# Nanobody variants against a plasmid stabilization protein

A glutamate set among hydrophobic side chains marks this site on the target, a plasmid stabilization protein. The site spans helices and a neighbouring strand.

Target sequence: MSRTLQITDSAEQDLAEIWSYIAEGASEATATRFLNKLYGTCERLLAYPLGHPERRQLGRDLRVVFHGAYAIYYQASETAVVIVRVLHGMRDLGAIADQGGFDI

Starting nanobody sequence: QVQLVETGGGLVQPGGSLRLSCTASGFLFLIWTMHWVRQAPGKGLEWLSSINPLNGSTSYADSVKGRFTISRDNAKNTLYLQMNSLQPDDTAVYFCARSQSLTDSSELGYWGQGTQVTVSS

The predicted pose of the binder on its target:
Amino acid sequence: MSRTLQITDSAEQDLAEIWSYIAEGASEATATRFLNKLYGTCERLLAYPLGHPERRQLGRDLRVVFHGAYAIYYQASETAVVIVRVLHGMRDLGAIADQGGFDI
Amino acid sequence: QVQLVETGGGLVQPGGSLRLSCTASGFLFLIWTMHWVRQAPGKGLEWLSSINPLNGSTSYADSVKGRFTISRDNAKNTLYLQMNSLQPDDTAVYFCARSQSLTDSSELGYWGQGTQVTVSS
Repeated sequence: MSRTLQITDSAEQDLAEIWSYIAEGASEATATRFLNKLYGTCERLLAYPLGHPERRQLGRDLRVVFHGAYAIYYQASETAVVIVRVLHGMRDLGAIADQGGFDI
Repeated sequence: QVQLVETGGGLVQPGGSLRLSCTASGFLFLIWTMHWVRQAPGKGLEWLSSINPLNGSTSYADSVKGRFTISRDNAKNTLYLQMNSLQPDDTAVYFCARSQSLTDSSELGYWGQGTQVTVSS
């Protein structure tokens, strides 16, 4: 059985913000190349979705994998890996969780 | 909201060429696999081509391989289909579509309004 890779609206917005941040600080080409590599990290989750730590304090069945300074938060099932958020490691995770920022 | 708008259809003679465009808005185009599909009169939908968002890998249905070329311009949020050597049985409404998931799945979640291509002498 193969899993699909899915993304929440919040995670897609996270990626758009990351792209804009890098594009302003460096270039659009650099920002796109960064997202391409991050997408590769997400794709590898399809093969080994349970190989990364859970973050139960942030959400039920929520796991994390890192890509550089960015934490990719995801949930996995038999049929899907859902990217829930992509956040820089300096963000206030407690405040984000309290506002439902890790809800699907 | 996700919006996809196809343009560039029209009437062309057999053996001719057309280039279709699809302008995307309401989502982060550069991370999504994009597709072209068509529906001929009285027929079901036929998948034609897909293009990977970041590395540009492409795939084609056997019926169009070698004649059609999919491409994308992530800076302009635009998907293209170059159609060469058109024949009457290429007559159809052509749609661009976005995958429902980030992987190249058979499930398409969003569609444009379509553009009519008619190949006739």

All structures and binding outcomes here are computational estimates, and none has been measured. Numbering runs sequentially along each chain, without an antibody scheme. Target residues are labelled as such; all others belong to the binder. Each candidate is compared with its parent, the best design so far.

Problem 1. Suppose p.Ser101Leu + p.Leu102Met is present in CDR3. Is a poorer binder predicted? Solution: Yes, a far poorer one. In the parent, Ser101 grazes the target strand, while Leu102 rests against target Leu5, Ile7 and Tyr39 and hydrogen-bonds through its backbone to target Leu5 and Tyr39. The candidate has no reliable pose to show which replacement matters. The parent stays.

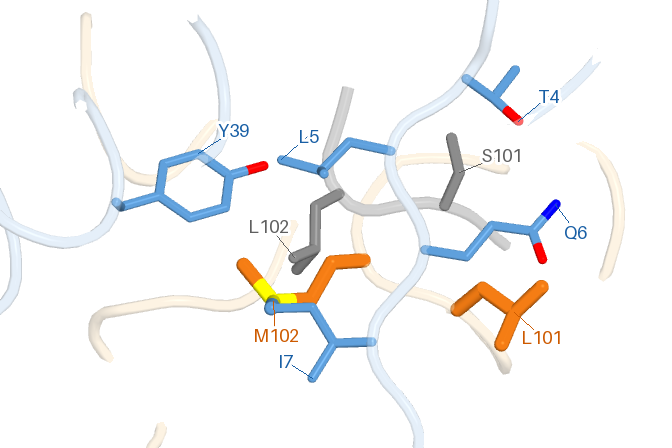
Replacements p.Ser101Leu + p.Leu102Met near target Leu5, Ile7 and Tyr39, with old side chains gray, new ones orange and target residues blue. Each close-up shows one of several predicted models, with close polar atoms joined by dashes; the text goes by what most predictions agree on, which may be fewer bonds.

Problem 2. A quick check on p.Ser101Leu alone: predicted gain, loss or wash? Solution: Loss, so the parent stays. Serine's light contact with target Thr4, Leu5 and Gln6 gives way to an uncertain pose. Leucine may be too bulky here, and the steeper drop in candidate 1 suggests that Met102 adds harm of its own.

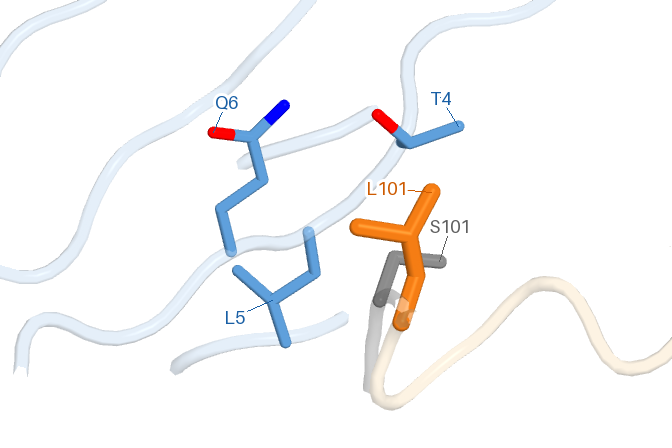
Replacement p.Ser101Leu beside target Thr4, Leu5 and Gln6.

Problem 3. True or false: p.Leu30Glu + p.Ile31Leu in CDR1 boosts predicted affinity. Solution: False; it falls sharply, and the parent stays. Leu30 normally lies against target Trp19 and Leu35, and Ile31 against target Glu12. The candidate cannot be placed confidently. A charge probably suits that hydrophobic patch poorly, although neither replacement is isolated.

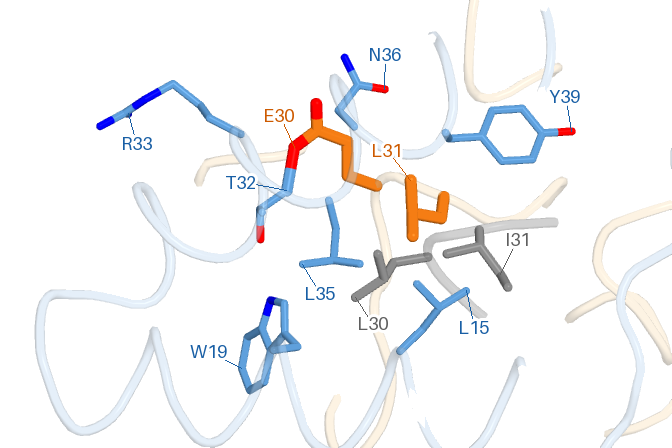
Replacements p.Leu30Glu + p.Ile31Leu near target Leu15, Trp19 and Leu35.

Problem 4. Does p.Ser101Lys retain less predicted affinity than the parent? Solution: Yes, less, so it is dropped. Serine only skims the target strand, and with lysine no dependable pose emerges. Leucine and lysine differ in charge but are both large, which suggests that size matters here.

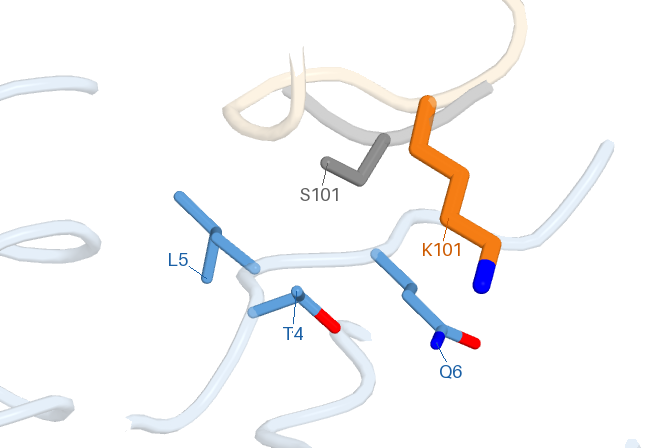
Replacement p.Ser101Lys beside target Thr4, Leu5 and Gln6.

Problem 5. Suppose CDR3 carries p.Ser101Thr + p.Asp104Ser. Is a poorer binder expected? Solution: No, a better one, which becomes the parent. Thr101 settles against target Thr4 and Gln6, which serine only brushes, while position 104 has no stable contact either way. Leu54 gains a backbone hydrogen bond to target Asn36, and Thr103 loses its packing against target Leu5. Threonine's extra methyl may improve the fit, but removing aspartate's charge could also contribute.

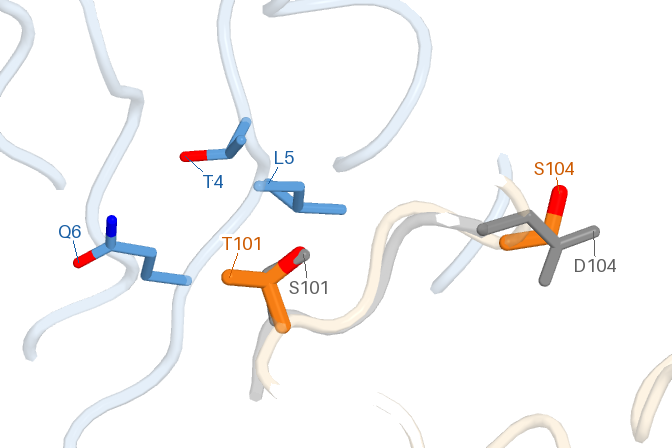
Replacements p.Ser101Thr + p.Asp104Ser with target Thr4, Leu5 and Gln6.

Problem 6. A quick check on p.Leu28Lys + p.Leu102Ile: predicted gain, loss or wash? Solution: A large loss, so the parent stays. Leu28, in CDR1, normally nestles against target Glu12, Leu15 and Ala16, while Leu102 holds the target strand. No trustworthy pose remains. Either the charge at a largely nonpolar spot or isoleucine's branching beside the backbone could be responsible.

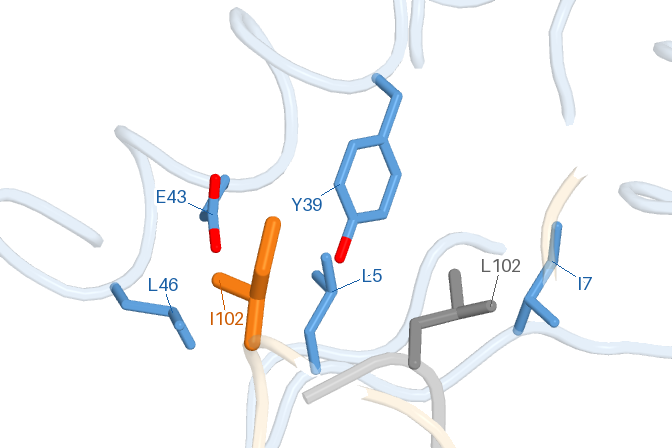
Replacement p.Leu102Ile, laid onto the parent's pose, near target Leu5, Ile7 and Tyr39.

Problem 7. True or false: p.Thr101Glu + p.Leu102Phe raises computed affinity. Solution: False; it drops steeply, and the parent stays. The original pair contacts the target from Thr4 through Ile7 and at Tyr39, whereas the candidate has no convincing pose. Both new side chains are larger, so crowding is plausible at either position.

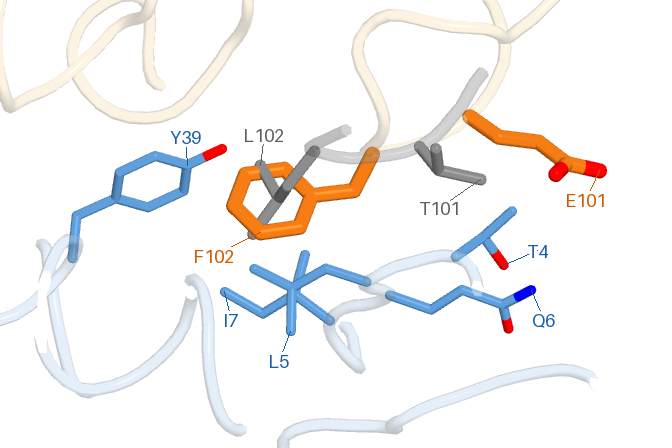
Replacements p.Thr101Glu + p.Leu102Phe near target Thr4 through Ile7 and Tyr39.

Problem 8. Does p.Phe27Arg + p.Ile31Trp in CDR1 retain less modelled affinity than the parent? Solution: Yes, less, so it is set aside. Both original residues touch the target only lightly in this parent. Arg27 forms a salt bridge with target Asp9, and Trp31 reaches target Ile7, Leu15, Leu38, Tyr39 and Cys42. However, Leu28's packing against target Glu12, Trp32's hydrogen bond to it and Leu30's contact with target Trp19 all disappear. These losses may outweigh the additions.

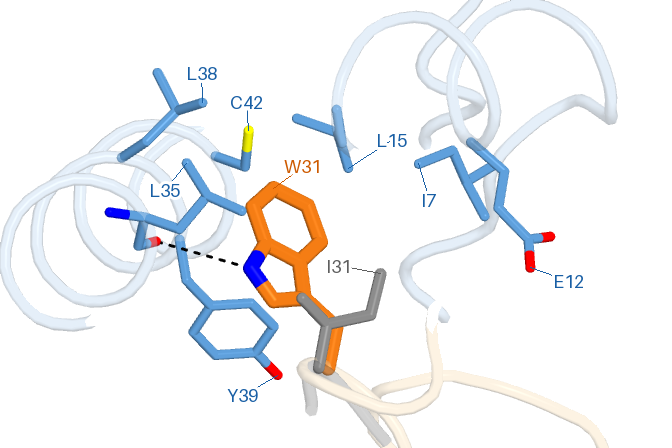
Replacement p.Ile31Trp among target Ile7, Leu15, Leu35, Leu38 and Tyr39.

Problem 9. Suppose p.Thr101Asn is present. Is a poorer binder predicted? Solution: No, one about as good, and the parent keeps threonine. Asn101 still meets target Thr4 but no longer leans on target Gln6, so that second contact appears dispensable.

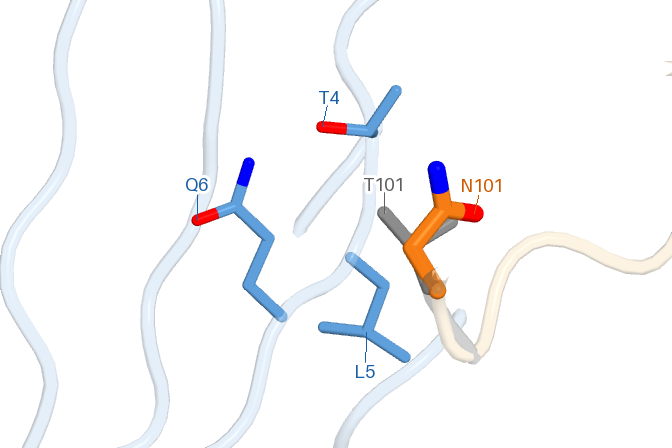
Replacement p.Thr101Asn beside target Thr4, Leu5 and Gln6.

Problem 10. A quick check on p.Pro53Gly in CDR2: predicted gain, loss or wash? Solution: A large gain, making this the parent. Proline grazes target Asn36, and glycine makes no lasting contact. Ile31 now packs against target Glu12 and Leu54 against target Leu35. Meanwhile, Leu30 loses packing against target Leu35, as does Leu102 against target Tyr39, and Leu54 loses its hydrogen bond to target Asn36. These exchanges do not explain the gain; a more flexible backbone may let the loop settle better.

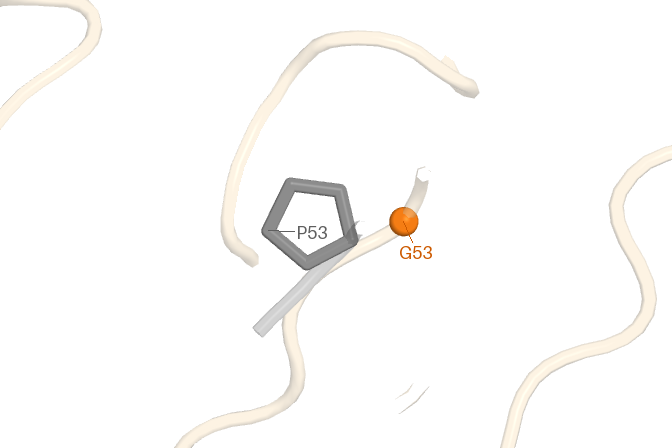
Replacement p.Pro53Gly, with no target residue close enough to draw.

Problem 11. True or false: p.Ile31Val + p.Asn55Asp boosts expected affinity. Solution: False; it falls greatly, and the parent stays. The shorter Val31 gives up isoleucine's contact with target Glu12 and merely brushes target Leu35. Position 55, in CDR2, skims target Asn36 either way. The lost packing, the new negative charge or both may be responsible.

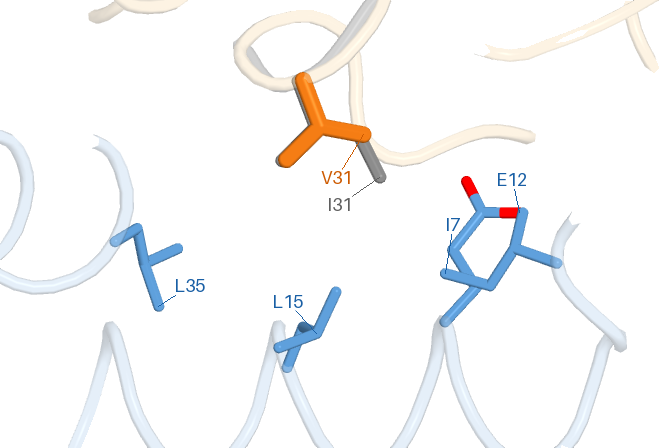
Replacement p.Ile31Val near target Ile7, Glu12, Leu15 and Leu35.

Problem 12. Does p.Phe27Leu + p.Leu102Ile retain less predicted affinity than the parent? Solution: Yes, far less, so it is dropped. Position 27 still only grazes target Glu12. Ile102 keeps the backbone pairing with target Leu5, but trades packing there for packing against target Tyr39 and loses the hydrogen bond to that tyrosine. Candidate 6 shares Ile102, which casts suspicion on it without isolating it.

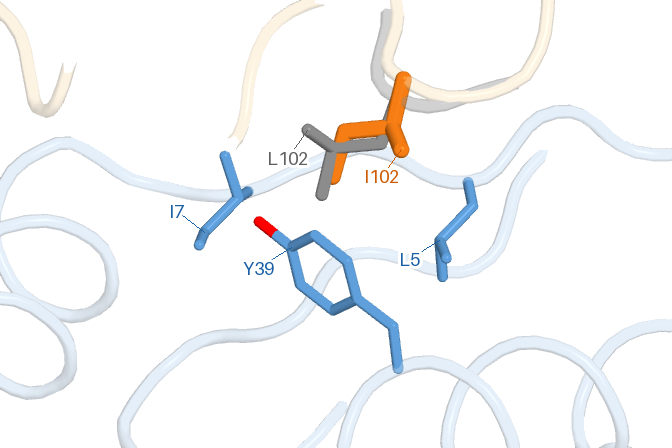
Replacement p.Leu102Ile near target Leu5, Ile7 and Tyr39.

Problem 13. Suppose p.Ile31Tyr + p.Thr103Tyr is present. Is a poorer binder expected? Solution: Yes, a much poorer one, and the parent stays. In the parent, Ile31 rests on target Glu12, and Thr103 in CDR3 hydrogen-bonds to the backbone of target Leu5. The candidate lacks a reliable pose, perhaps because one or both rings do not fit.

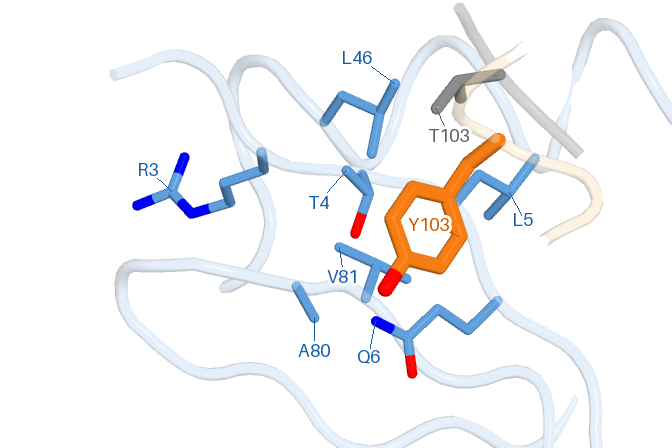
Replacement p.Thr103Tyr, laid onto the parent's pose, near target Arg3, Leu5 and Leu46.

Problem 14. A quick check on p.Ile31Asn: predicted gain, loss or wash? Solution: A large loss, so the parent stays. Isoleucine's contact with target Glu12 gives way to an uncertain pose. Asparagine is roughly similar in size but polar, suggesting that this position needs nonpolar surface.

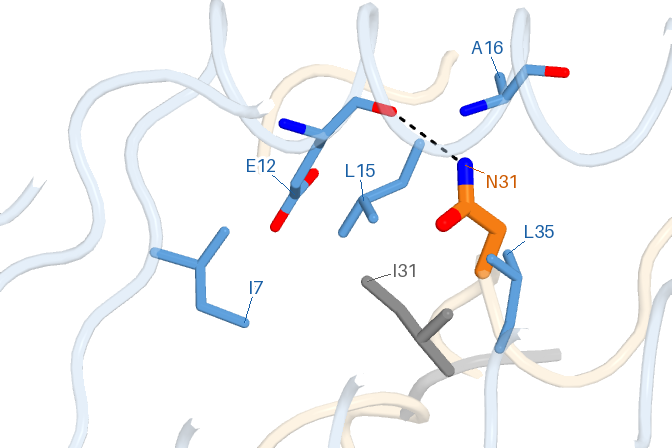
Replacement p.Ile31Asn near target Ile7, Glu12, Leu15 and Leu35.

Problem 15. True or false: p.Thr103Met raises modelled affinity. Solution: False; it drops sharply, and the parent stays. Methionine lies against target Leu5, Glu43 and Leu46 but forfeits threonine's hydrogen bond to the target Leu5 backbone. Leu102 regains packing against target Tyr39, while Trp32 loses packing against target Glu12. The hydrogen bond seems worth more than the added surface.

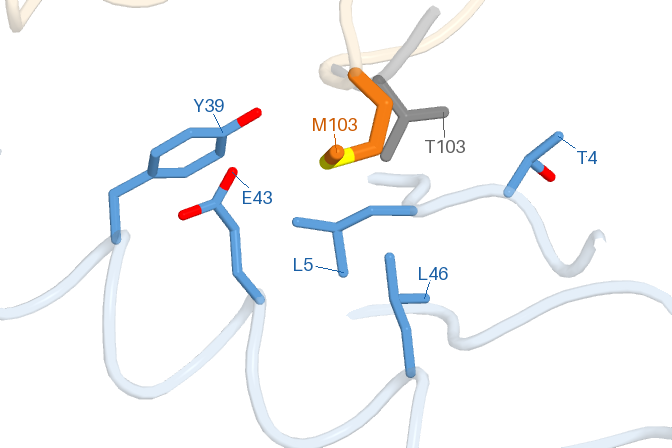
Replacement p.Thr103Met near target Leu5, Glu43 and Leu46.

Problem 16. Does p.Leu28Phe + p.Thr101Asn retain less predicted affinity than the parent? Solution: No, it holds more, and both replacements are kept. Phe28 preserves leucine's contacts, including the backbone hydrogen bond to target Glu12, and extends to target Trp19 and Leu35. Asn101 again keeps target Thr4 and releases target Gln6. Since p.Thr101Asn alone is neutral on an earlier parent, the ring's wider hydrophobic reach probably explains the gain.

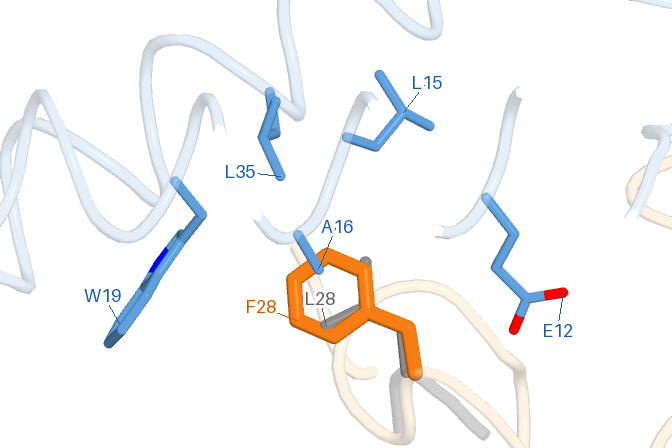
Replacement p.Leu28Phe among target Glu12, Leu15, Ala16, Trp19 and Leu35.

The best design overall is candidate 16, predicted to bind far better than the start. It carries p.Leu28Phe + p.Pro53Gly + p.Ser101Asn + p.Asp104Ser.

Final sequence: QVQLVETGGGLVQPGGSLRLSCTASGFFFLIWTMHWVRQAPGKGLEWLSSINGLNGSTSYADSVKGRFTISRDNAKNTLYLQMNSLQPDDTAVYFCARSQNLTSSSELGYWGQGTQVTVSS

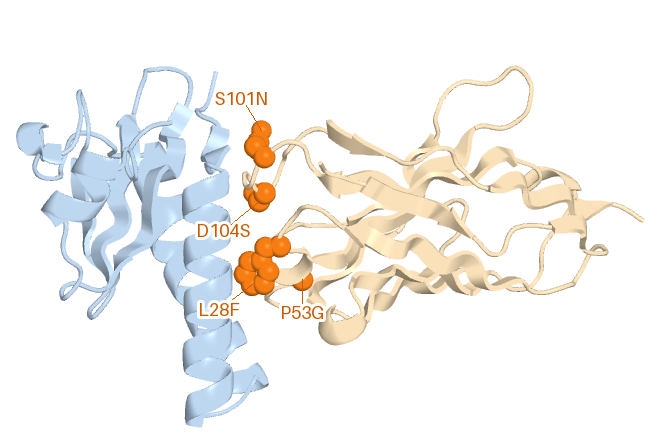
The final complex, with the target pale blue, the binder pale orange and side chains that differ from the start as orange spheres.

Against this target, the predictions favor a hydrophobic face over the helices: Phe28 and Leu30 at target Trp19, Ile31 and the hydrogen-bonding Trp32 at target Glu12, and Leu54 at target Leu35, Asn36 and Tyr39, with glycine preferred to proline at 53. Along the target strand, they favor a compact polar residue at 101, leucine at 102 with its backbone paired to target Leu5, and threonine at 103 bonding to the same backbone.

They disfavor leucine or lysine at 101, asparagine at 31 and methionine at 103. Less directly, paired replacements warn against charge at 28 or 30 and against altering Ile31 or Leu102. Extra contacts from a larger side chain appear to help only when the existing hydrogen bonds survive.